The target is the RQC P-site tRNA stabilizing factor from Eubacteriales: MRLDRWLKVSRLIRRRPIATNMCWGGRVKLNDVPAKPSAQVKVGDVIEVNYGRRLLRVQVEMVQESMPPQLAPMMYKVLYEHREPEPLEFYD

The starting binder is a nanobody (VHH): EVQLVESGGGVVQPGGSLRLSCVASRIITLSDLMAWYRQTPGNQRDWLATINRAGITAYADSVKGRFTVSRDNAKNTVYLQMNSLRPEDTALYYCRDRERDYWGQGTLVTVSS

Computed backbone of the complex, before any changes:
Amino acid sequence: MRLDRWLKVSRLIRRRPIATNMCWGGRVKLNDVPAKPSAQVKVGDVIEVNYGRRLLRVQVEMVQESMPPQLAPMMYKVLYEHREPEPLEFYD
Amino acid sequence: EVQLVESGGGVVQPGGSLRLSCVASRIITLSDLMAWYRQTPGNQRDWLATINRAGITAYADSVKGRFTVSRDNAKNTVYLQMNSLRPEDTALYYCRDRERDYWGQGTLVTVSS
């Protein structure tokens, strides 16, 4: 399965075009290498997604063409997550 | 210790049916995400079906329409109803508690040609 499609089905990136752009933008690594959106995903792969203020590293547990949103979290195991605090100016 | 115990495996003819059970052996509530997998020698465990506490299910394409996962929360039991069995369904079948990352020991299903 293509990396950009897997990211959409797993709900880690909700829209396919955003997943594609993030791959080309170097924000997605597959097994520690920045990956093209067409890169093939298999069970056991490690995927790292840089959302900007949030960094998420997961191991692929499942490759499926579709998954209900409520069950999507079972497609991966979270290995690491870092989230930056919200800017203080947000409360002005 | 929590143990998941699968049962109901056996030998069946092609086209036959089996119902597998997975029971927690201790006083514990089943997790929200419970799943069935199978494994053939030399291969990774293949996901088959998942069910959450609300009864939302998903199936692998290879078993969709033939297999049905269900749960009885009062009995701490998950079931896998397998219909229209094929020789390629021959495998060791495992129950998994996804949230606790527990696996059962497996129950063998053999579909004889």
């Amino acid at each position: 399965m293509r990396l950009d499609r897997w990211l959409k089905v797993s709900r880690l990136i909700r829209r396919r075009p955003i997943a594609t752009n993030m791959c080309w933008g170097g924000r997605v690594k597959l097994n520690d290498v920045p990956a093209k959106p067409s890169a093939q995903v298999k069970v056991g792969d490690v995927i790292e997604v840089n959302y900007g203020r949030r960094l998420l590293r997961v191991q692929v547990e499942m490759v499926q063409e579709s998954m209900p949103p409520q069950l999507a979290p079972m497609m991966y195991k979270v290995l690491y997550e870092h989230r930056e605090p919200e800017p203080l100016e947000f409360y002005d | 210790e929590v143990q998941l115990v699968e049962s109901g495996g056996g030998v069946v003819q092609p086209g036959g049916s089996l119902r597998l059970s997975c029971v927690a052996s201790r006083i514990i509530t089943l997790s929200d995400l419970m799943a069935w997998y199978r494994q053939t020698p030399g291969n990774q465990r293949d996901w088959l079906a998942t069910i959450n506490r609300a009864g939302i299910t998903a199936y692998a394409d290879s078993v969709k329409g033939r297999f049905t996962v269900s749960r009885d929360n009062a009995k701490n039991t998950v079931y896998l109803q397998m219909n229209s069995l094929r020789p390629e369904d021959t495998a060791l079948y495992y129950c998994r508690d996804r949230e606790r990352d527990y696996w059962g020991q497996g129950t063998l299903v053999t579909v004889s040609s």

Residues are numbered sequentially along each chain, not by an antibody scheme. All structures and outcomes here are computed rather than measured, so real binding may differ.

The site combines a helical stretch of the target (Gln70, Leu71, Pro73, Met74), loop residues (Glu61, Met62, Gln64, Met67, Pro68) and part of a strand (Tyr76, Lys77). The binder covers its largely hydrophobic portion with Leu33 of CDR1, framework Trp47, and Thr50, Asn52, Ile56 and Ala58 of CDR2. In CDR3, Arg96 and Arg98 form salt bridges with target Glu61, and Asp101 forms one with target Lys77.

Every swap is made in the binder and judged against the working design, meaning the best one so far.

## Design 1: Ala58Val

Swapping Ala58 for valine in CDR2 is expected to hurt. Alanine rests against target Met67, whereas the valine variant cannot be placed on the target with confidence. Valine adds two methyl groups close to the backbone, and these surroundings may not accommodate them. The starting sequence remains the working design.

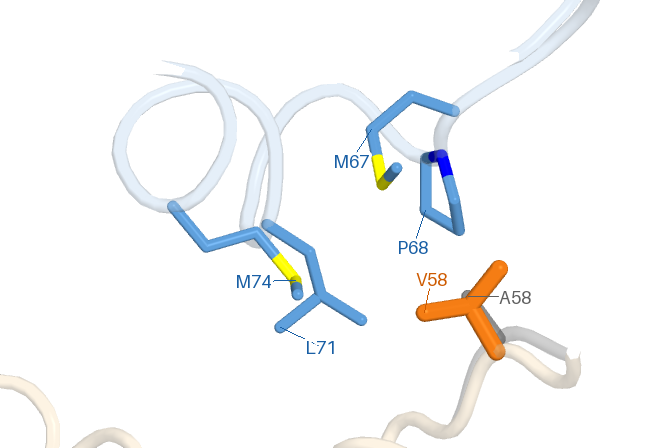
Ala58Val is shown with the old side chain in gray, the new one in orange, and target Met67, Pro68, Leu71 and Met74 in blue. Dashes in these pictures mark polar contacts in a single prediction; the text follows the consensus of the predictions, so the two can differ.

## Design 2: Thr57Trp

Thr57Trp, also in CDR2, is expected to make little difference. Threonine only grazes target Pro68 and Leu71, and the much larger tryptophan does no more. The side chain probably points away from the interface, where extra bulk gains nothing. Thr57 stays.

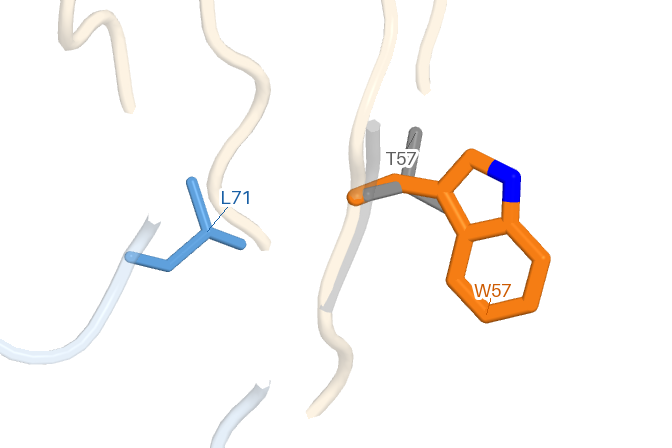
Thr57Trp is shown beside target Leu71.

## Design 3: Ala54Glu

The CDR2 swap Ala54Glu is expected to help. Neither alanine nor the negatively charged glutamate makes lasting contact with the target, so the contacts do not explain the gain. Glu54 enters the working design.

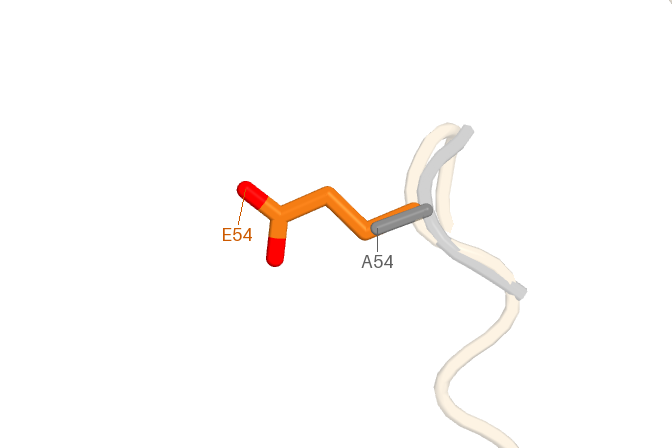
Ala54Glu is shown with no target residue near enough to draw.

## Design 4: Ala58Val with Glu54 present

Repeated in the new working design, Ala58Val is expected to hurt badly. Alanine here lies against target Met67 and Pro68, and valine again leaves no reliable binding arrangement. Glu54 evidently does not make the larger side chain acceptable, and the swap is dropped.

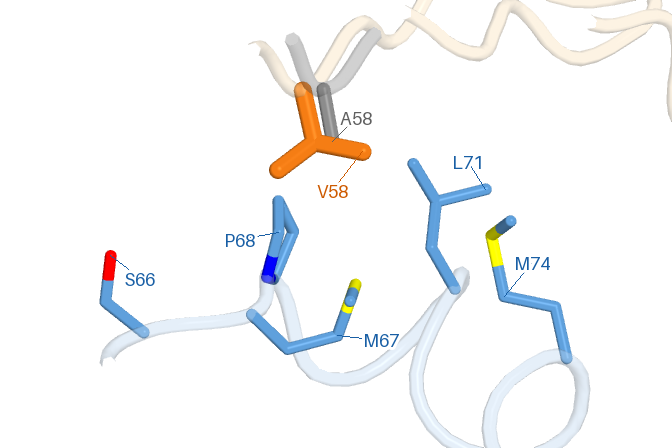
Ala58Val appears with target Ser66, Met67, Pro68, Leu71 and Met74.

## Design 5: Arg98Tyr

In CDR3, Arg98Tyr is expected to hurt greatly. Arginine forms a salt bridge with target Glu61, leans on Met74 and hydrogen-bonds to the backbone of Tyr76. With tyrosine, the binder's placement becomes uncertain. A rigid, neutral ring is probably a poor substitute for a flexible chain ending in a charged hydrogen-bond donor.

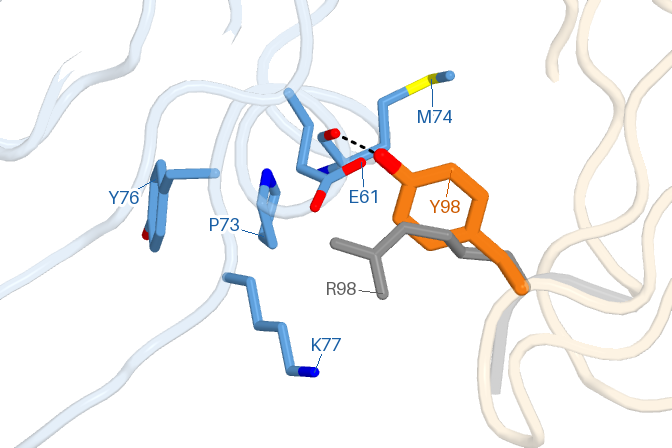
Arg98Tyr is drawn among target Glu61, Pro73, Met74, Tyr76 and Lys77.

## Design 6: Thr50Asp and Asn52His

Together, the CDR2 swaps Thr50Asp and Asn52His are expected to hurt severely. Thr50 sits against target Leu71 and Met74, and Asn52 against Leu71, but the variant yields no dependable complex. Burying aspartate's charge on a hydrophobic surface could be costly, and histidine could crowd its neighbors. Because the swaps come together, neither can be singled out.

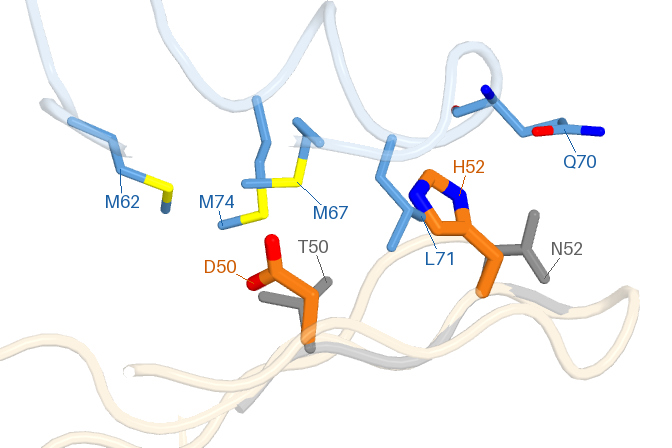
The Thr50Asp and Asn52His variant is laid onto the earlier design's pose, near target Met62, Met67, Gln70, Leu71 and Met74.

## Design 7: Arg98Gly

Removing the side chain with Arg98Gly is expected to hurt. The salt bridge to target Glu61 and the hydrogen bond to Tyr76 disappear, leaving a faint touch on Met74. Binder Asp101 gains a salt bridge with target Lys77, apparently too little to compensate. With both glycine and tyrosine faring worse, arginine's reach and polar tip seem well suited here.

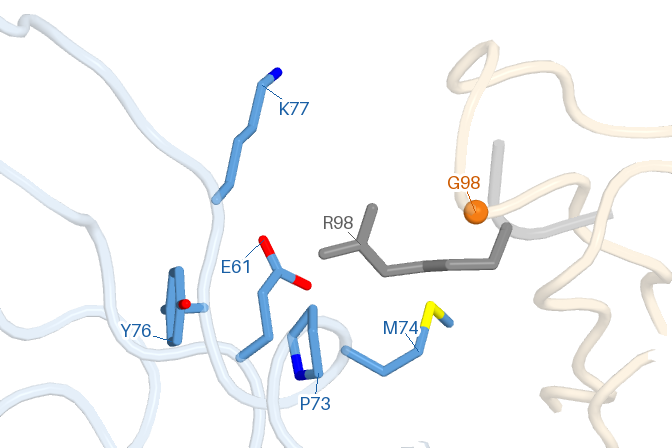
Arg98Gly is shown with target Glu61, Pro73, Met74, Tyr76 and Lys77.

## Design 8: Ile56Gly

Ile56Gly in CDR2 is expected to hurt a great deal. Isoleucine nestles against target Pro68, Gln70 and Leu71, and without it the prediction settles on no convincing arrangement. Glycine removes hydrophobic surface and makes the backbone more flexible, either of which could contribute.

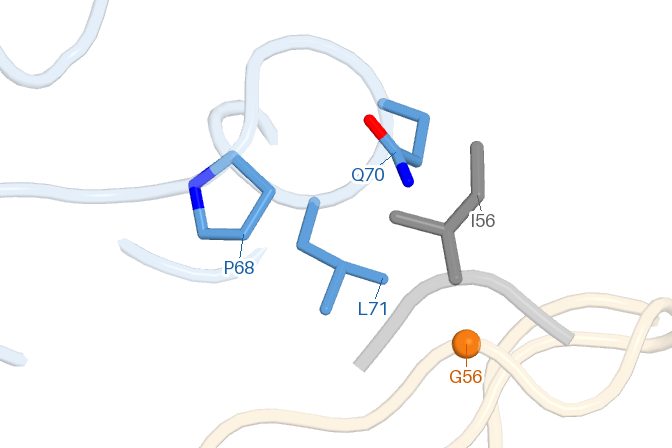
Ile56Gly appears beside target Pro68, Gln70 and Leu71.

## Design 9: Thr50Pro and Ala58Val

Combining Thr50Pro with Ala58Val is expected to help greatly. Proline keeps threonine's contacts with target Leu71 and Met74, while valine keeps alanine's contact with Met67 and trades Pro68 for Leu71. The gain comes even though binder Asn52 loosens from Leu71 and Arg98 loses its salt bridge with target Glu61.

Replacing a hydroxyl-bearing side chain with a nonpolar ring and enlarging alanine may give a better match to this hydrophobic patch. Valine hurts in both designs that retain Thr50, so its effect appears to depend on position 50. Proline is not tested alone, however, so the credit belongs to the pair. Both join Glu54 in the working design.

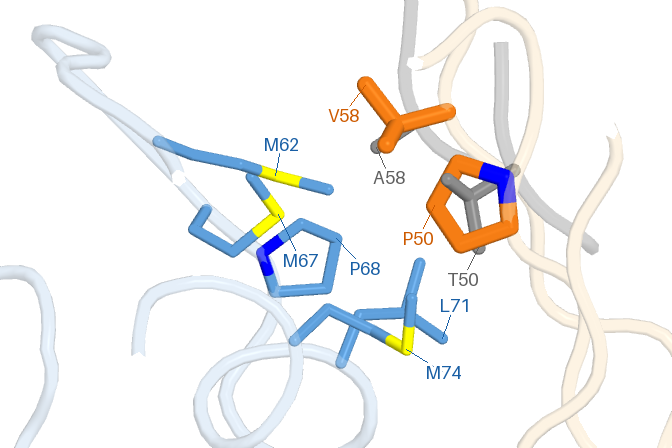
Thr50Pro and Ala58Val are drawn with target Met62, Met67, Pro68, Leu71 and Met74.

## Design 10: Pro50Leu

Pro50Leu is expected to hurt sharply. Proline fits against target Leu71 and Met74, while leucine leaves the complex poorly defined. Both are nonpolar, so hydrophobicity alone is not enough. The position may need proline's compactness or its restraint on the backbone.

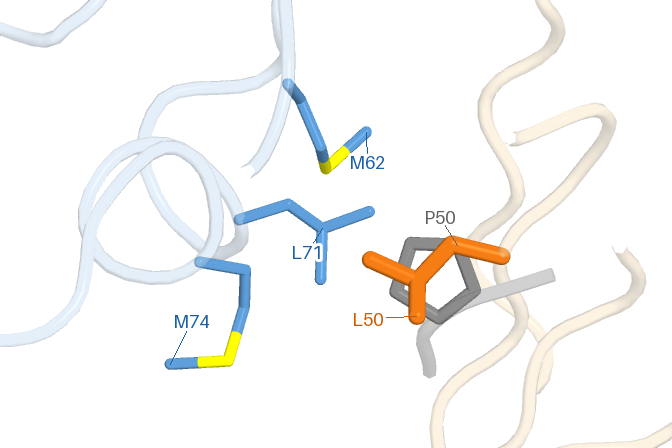
Pro50Leu is shown near target Met62, Leu71 and Met74.

## Design 11: Leu33Ala

In CDR1, Leu33Ala is expected to hurt. Leucine spans target Leu71, Pro73 and Met74, but alanine reaches only Met74. Binder Tyr37 also loses its contact with Met74, and Pro50 its contact with Leu71.

Other contacts form: binder Asn52 meets target Leu71, binder Tyr59 makes a backbone hydrogen bond to target Gln64, and Arg98 regains its salt bridge with Glu61. These seem not to repay the lost hydrophobic packing, and the swap is set aside.

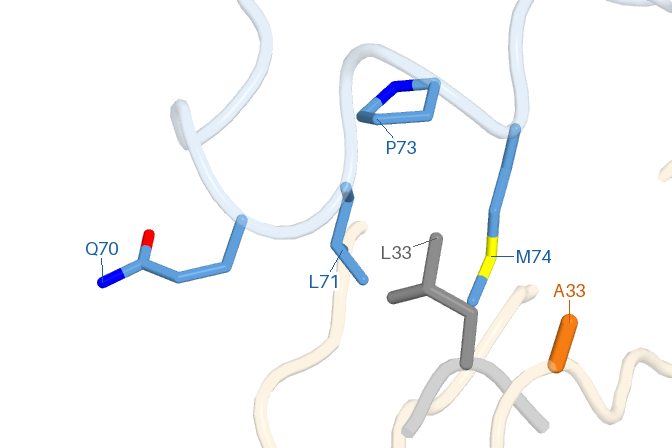
Leu33Ala appears with target Gln70, Leu71, Pro73 and Met74.

## Design 12: Arg96Gly

The CDR3 swap Arg96Gly is expected to hurt. Arginine pairs with target Glu61, whereas glycine has no consistent partner, and binder Tyr37 slips off target Met74. Since Arg98 no longer bridges to Glu61 in the working design, the swap probably leaves that negative charge without a close counterpart.

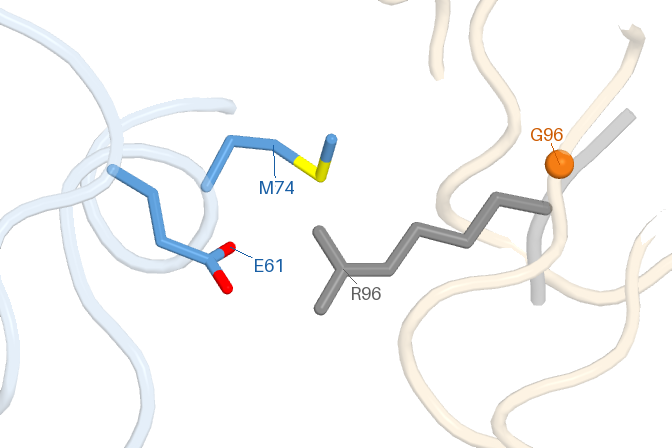
Arg96Gly is drawn beside target Glu61 and Met74.

## Design 13: Asn52Leu

Asn52Leu in CDR2 is expected to hurt badly. Asparagine only brushes target Gln70 and Leu71, and leucine makes firmer contact with both. Meanwhile, binder Leu33 loses target Leu71 and Pro73, and Tyr37 loses Met74. The new leucine may shift the binder on the helix, showing how a local gain can cost packing elsewhere.

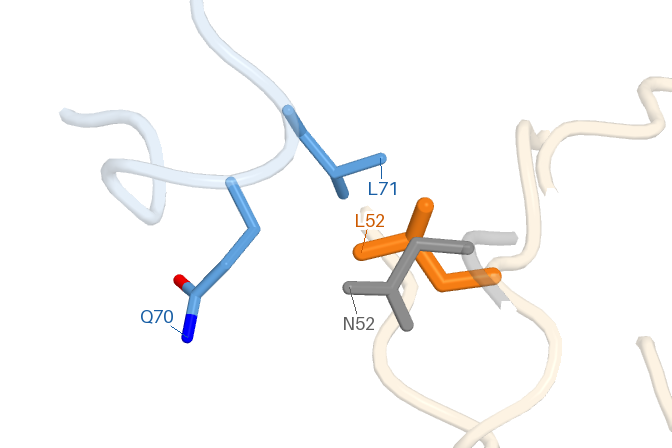
Asn52Leu is shown next to target Gln70 and Leu71.

## Design 14: Leu33Ile

Leu33Ile is expected to help. Isoleucine touches target Leu71, Pro73 and Met74 just as leucine does, and binder Ala35 now meets Met74 too. Moving the side chain's branch nearer the backbone preserves its size and hydrophobicity, and may let CDR1 settle more closely around the methionine. Ile33 is carried into the working design.

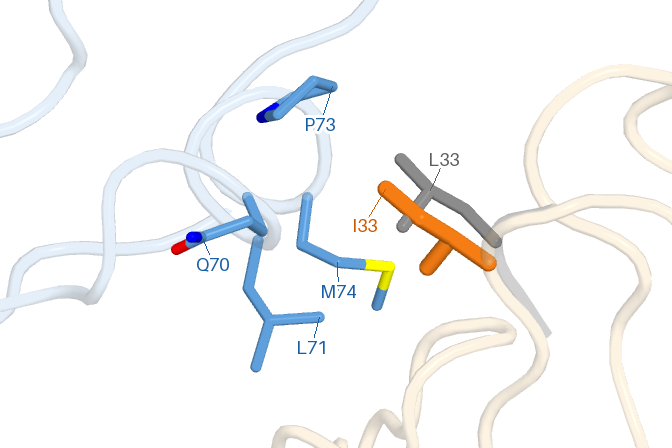
Leu33Ile is drawn with target Gln70, Leu71, Pro73 and Met74.

## Design 15: Pro50Gln

Pro50Gln is expected to hurt severely. Proline's packing against target Leu71 and Met74 gives way to a complex that cannot be modelled reliably. Glutamine is longer and brings a polar amide to a nonpolar patch. Taken with the leucine result, this suggests that space at position 50 is limited.

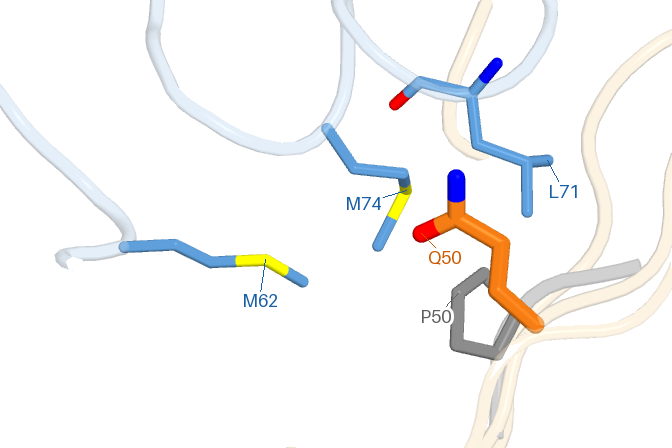
The Pro50Gln variant is laid onto the earlier design's pose, beside target Met62, Leu71 and Met74.

## Design 16: Ile33Thr

Ile33Thr is expected to hurt greatly. Threonine retains target Met74 but loses Leu71 and Pro73, and binder Ala35 and Tyr37 both part from Met74. Threonine branches like isoleucine but is smaller and polar. As with alanine, the likely problem is too little hydrophobic bulk, and Ile33 stays.

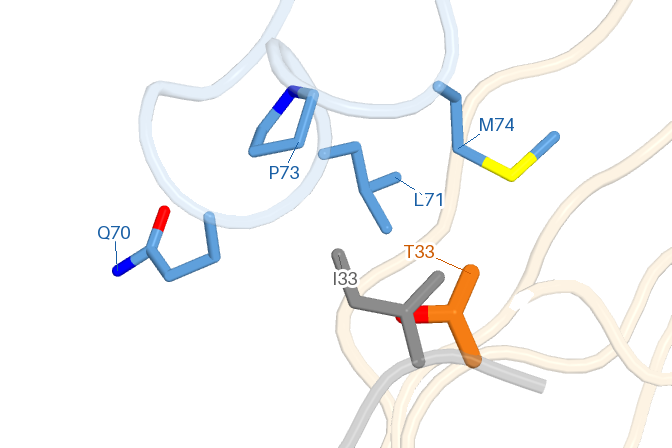
Ile33Thr appears among target Gln70, Leu71, Pro73 and Met74.

## The resulting design and the target's preferences

The best design overall is design 14, which carries Leu33Ile, Thr50Pro, Ala54Glu and Ala58Val: EVQLVESGGGVVQPGGSLRLSCVASRIITLSDIMAWYRQTPGNQRDWLAPINREGITVYADSVKGRFTVSRDNAKNTVYLQMNSLRPEDTALYYCRDRERDYWGQGTLVTVSS

Together these swaps are expected to help greatly relative to the start, and the interface is predicted with confidence.

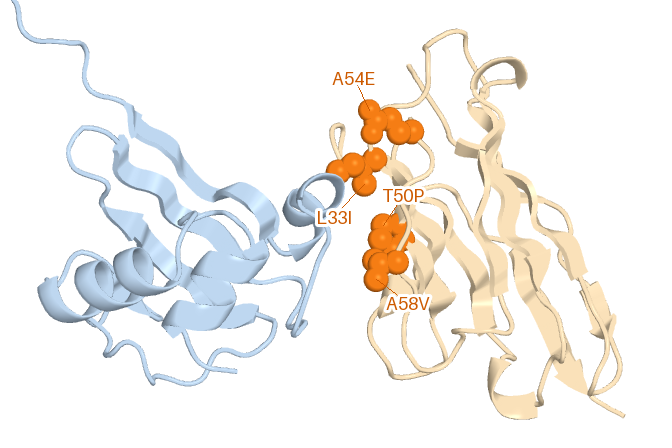
The final complex shows the target in pale blue and the binder in pale orange, with the side chains changed by Leu33Ile, Thr50Pro, Ala54Glu and Ala58Val as orange spheres.

The predictions favor a closely fitted hydrophobic surface around target Leu71 and Met74. On the binder, that means isoleucine at 33, compact proline at 50 paired with valine at 58, and Ile56 reaching across target Pro68, Gln70 and Leu71. Binder Ala35 and Tyr37 add packing against Met74, and Trp47 covers target Met62 and Gln64, though no swap tests those positions.

Beside this patch, the predictions favor binder Arg96 for its salt bridge to target Glu61, and Arg98 for its packing on Pro73 and Met74 and its hydrogen bonds to the backbone of Pro73 and Tyr76. Glutamate at binder position 54 is favored for reasons the contacts leave open, while tryptophan at 57 offers no clear benefit.

The swaps predicted to be unfavorable are small or polar residues at 33, longer side chains at 50, leucine at 52, the Asp50 and His52 pair, valine at 58 while Thr50 remains, tyrosine at 98, and glycine at 56, 96 or 98.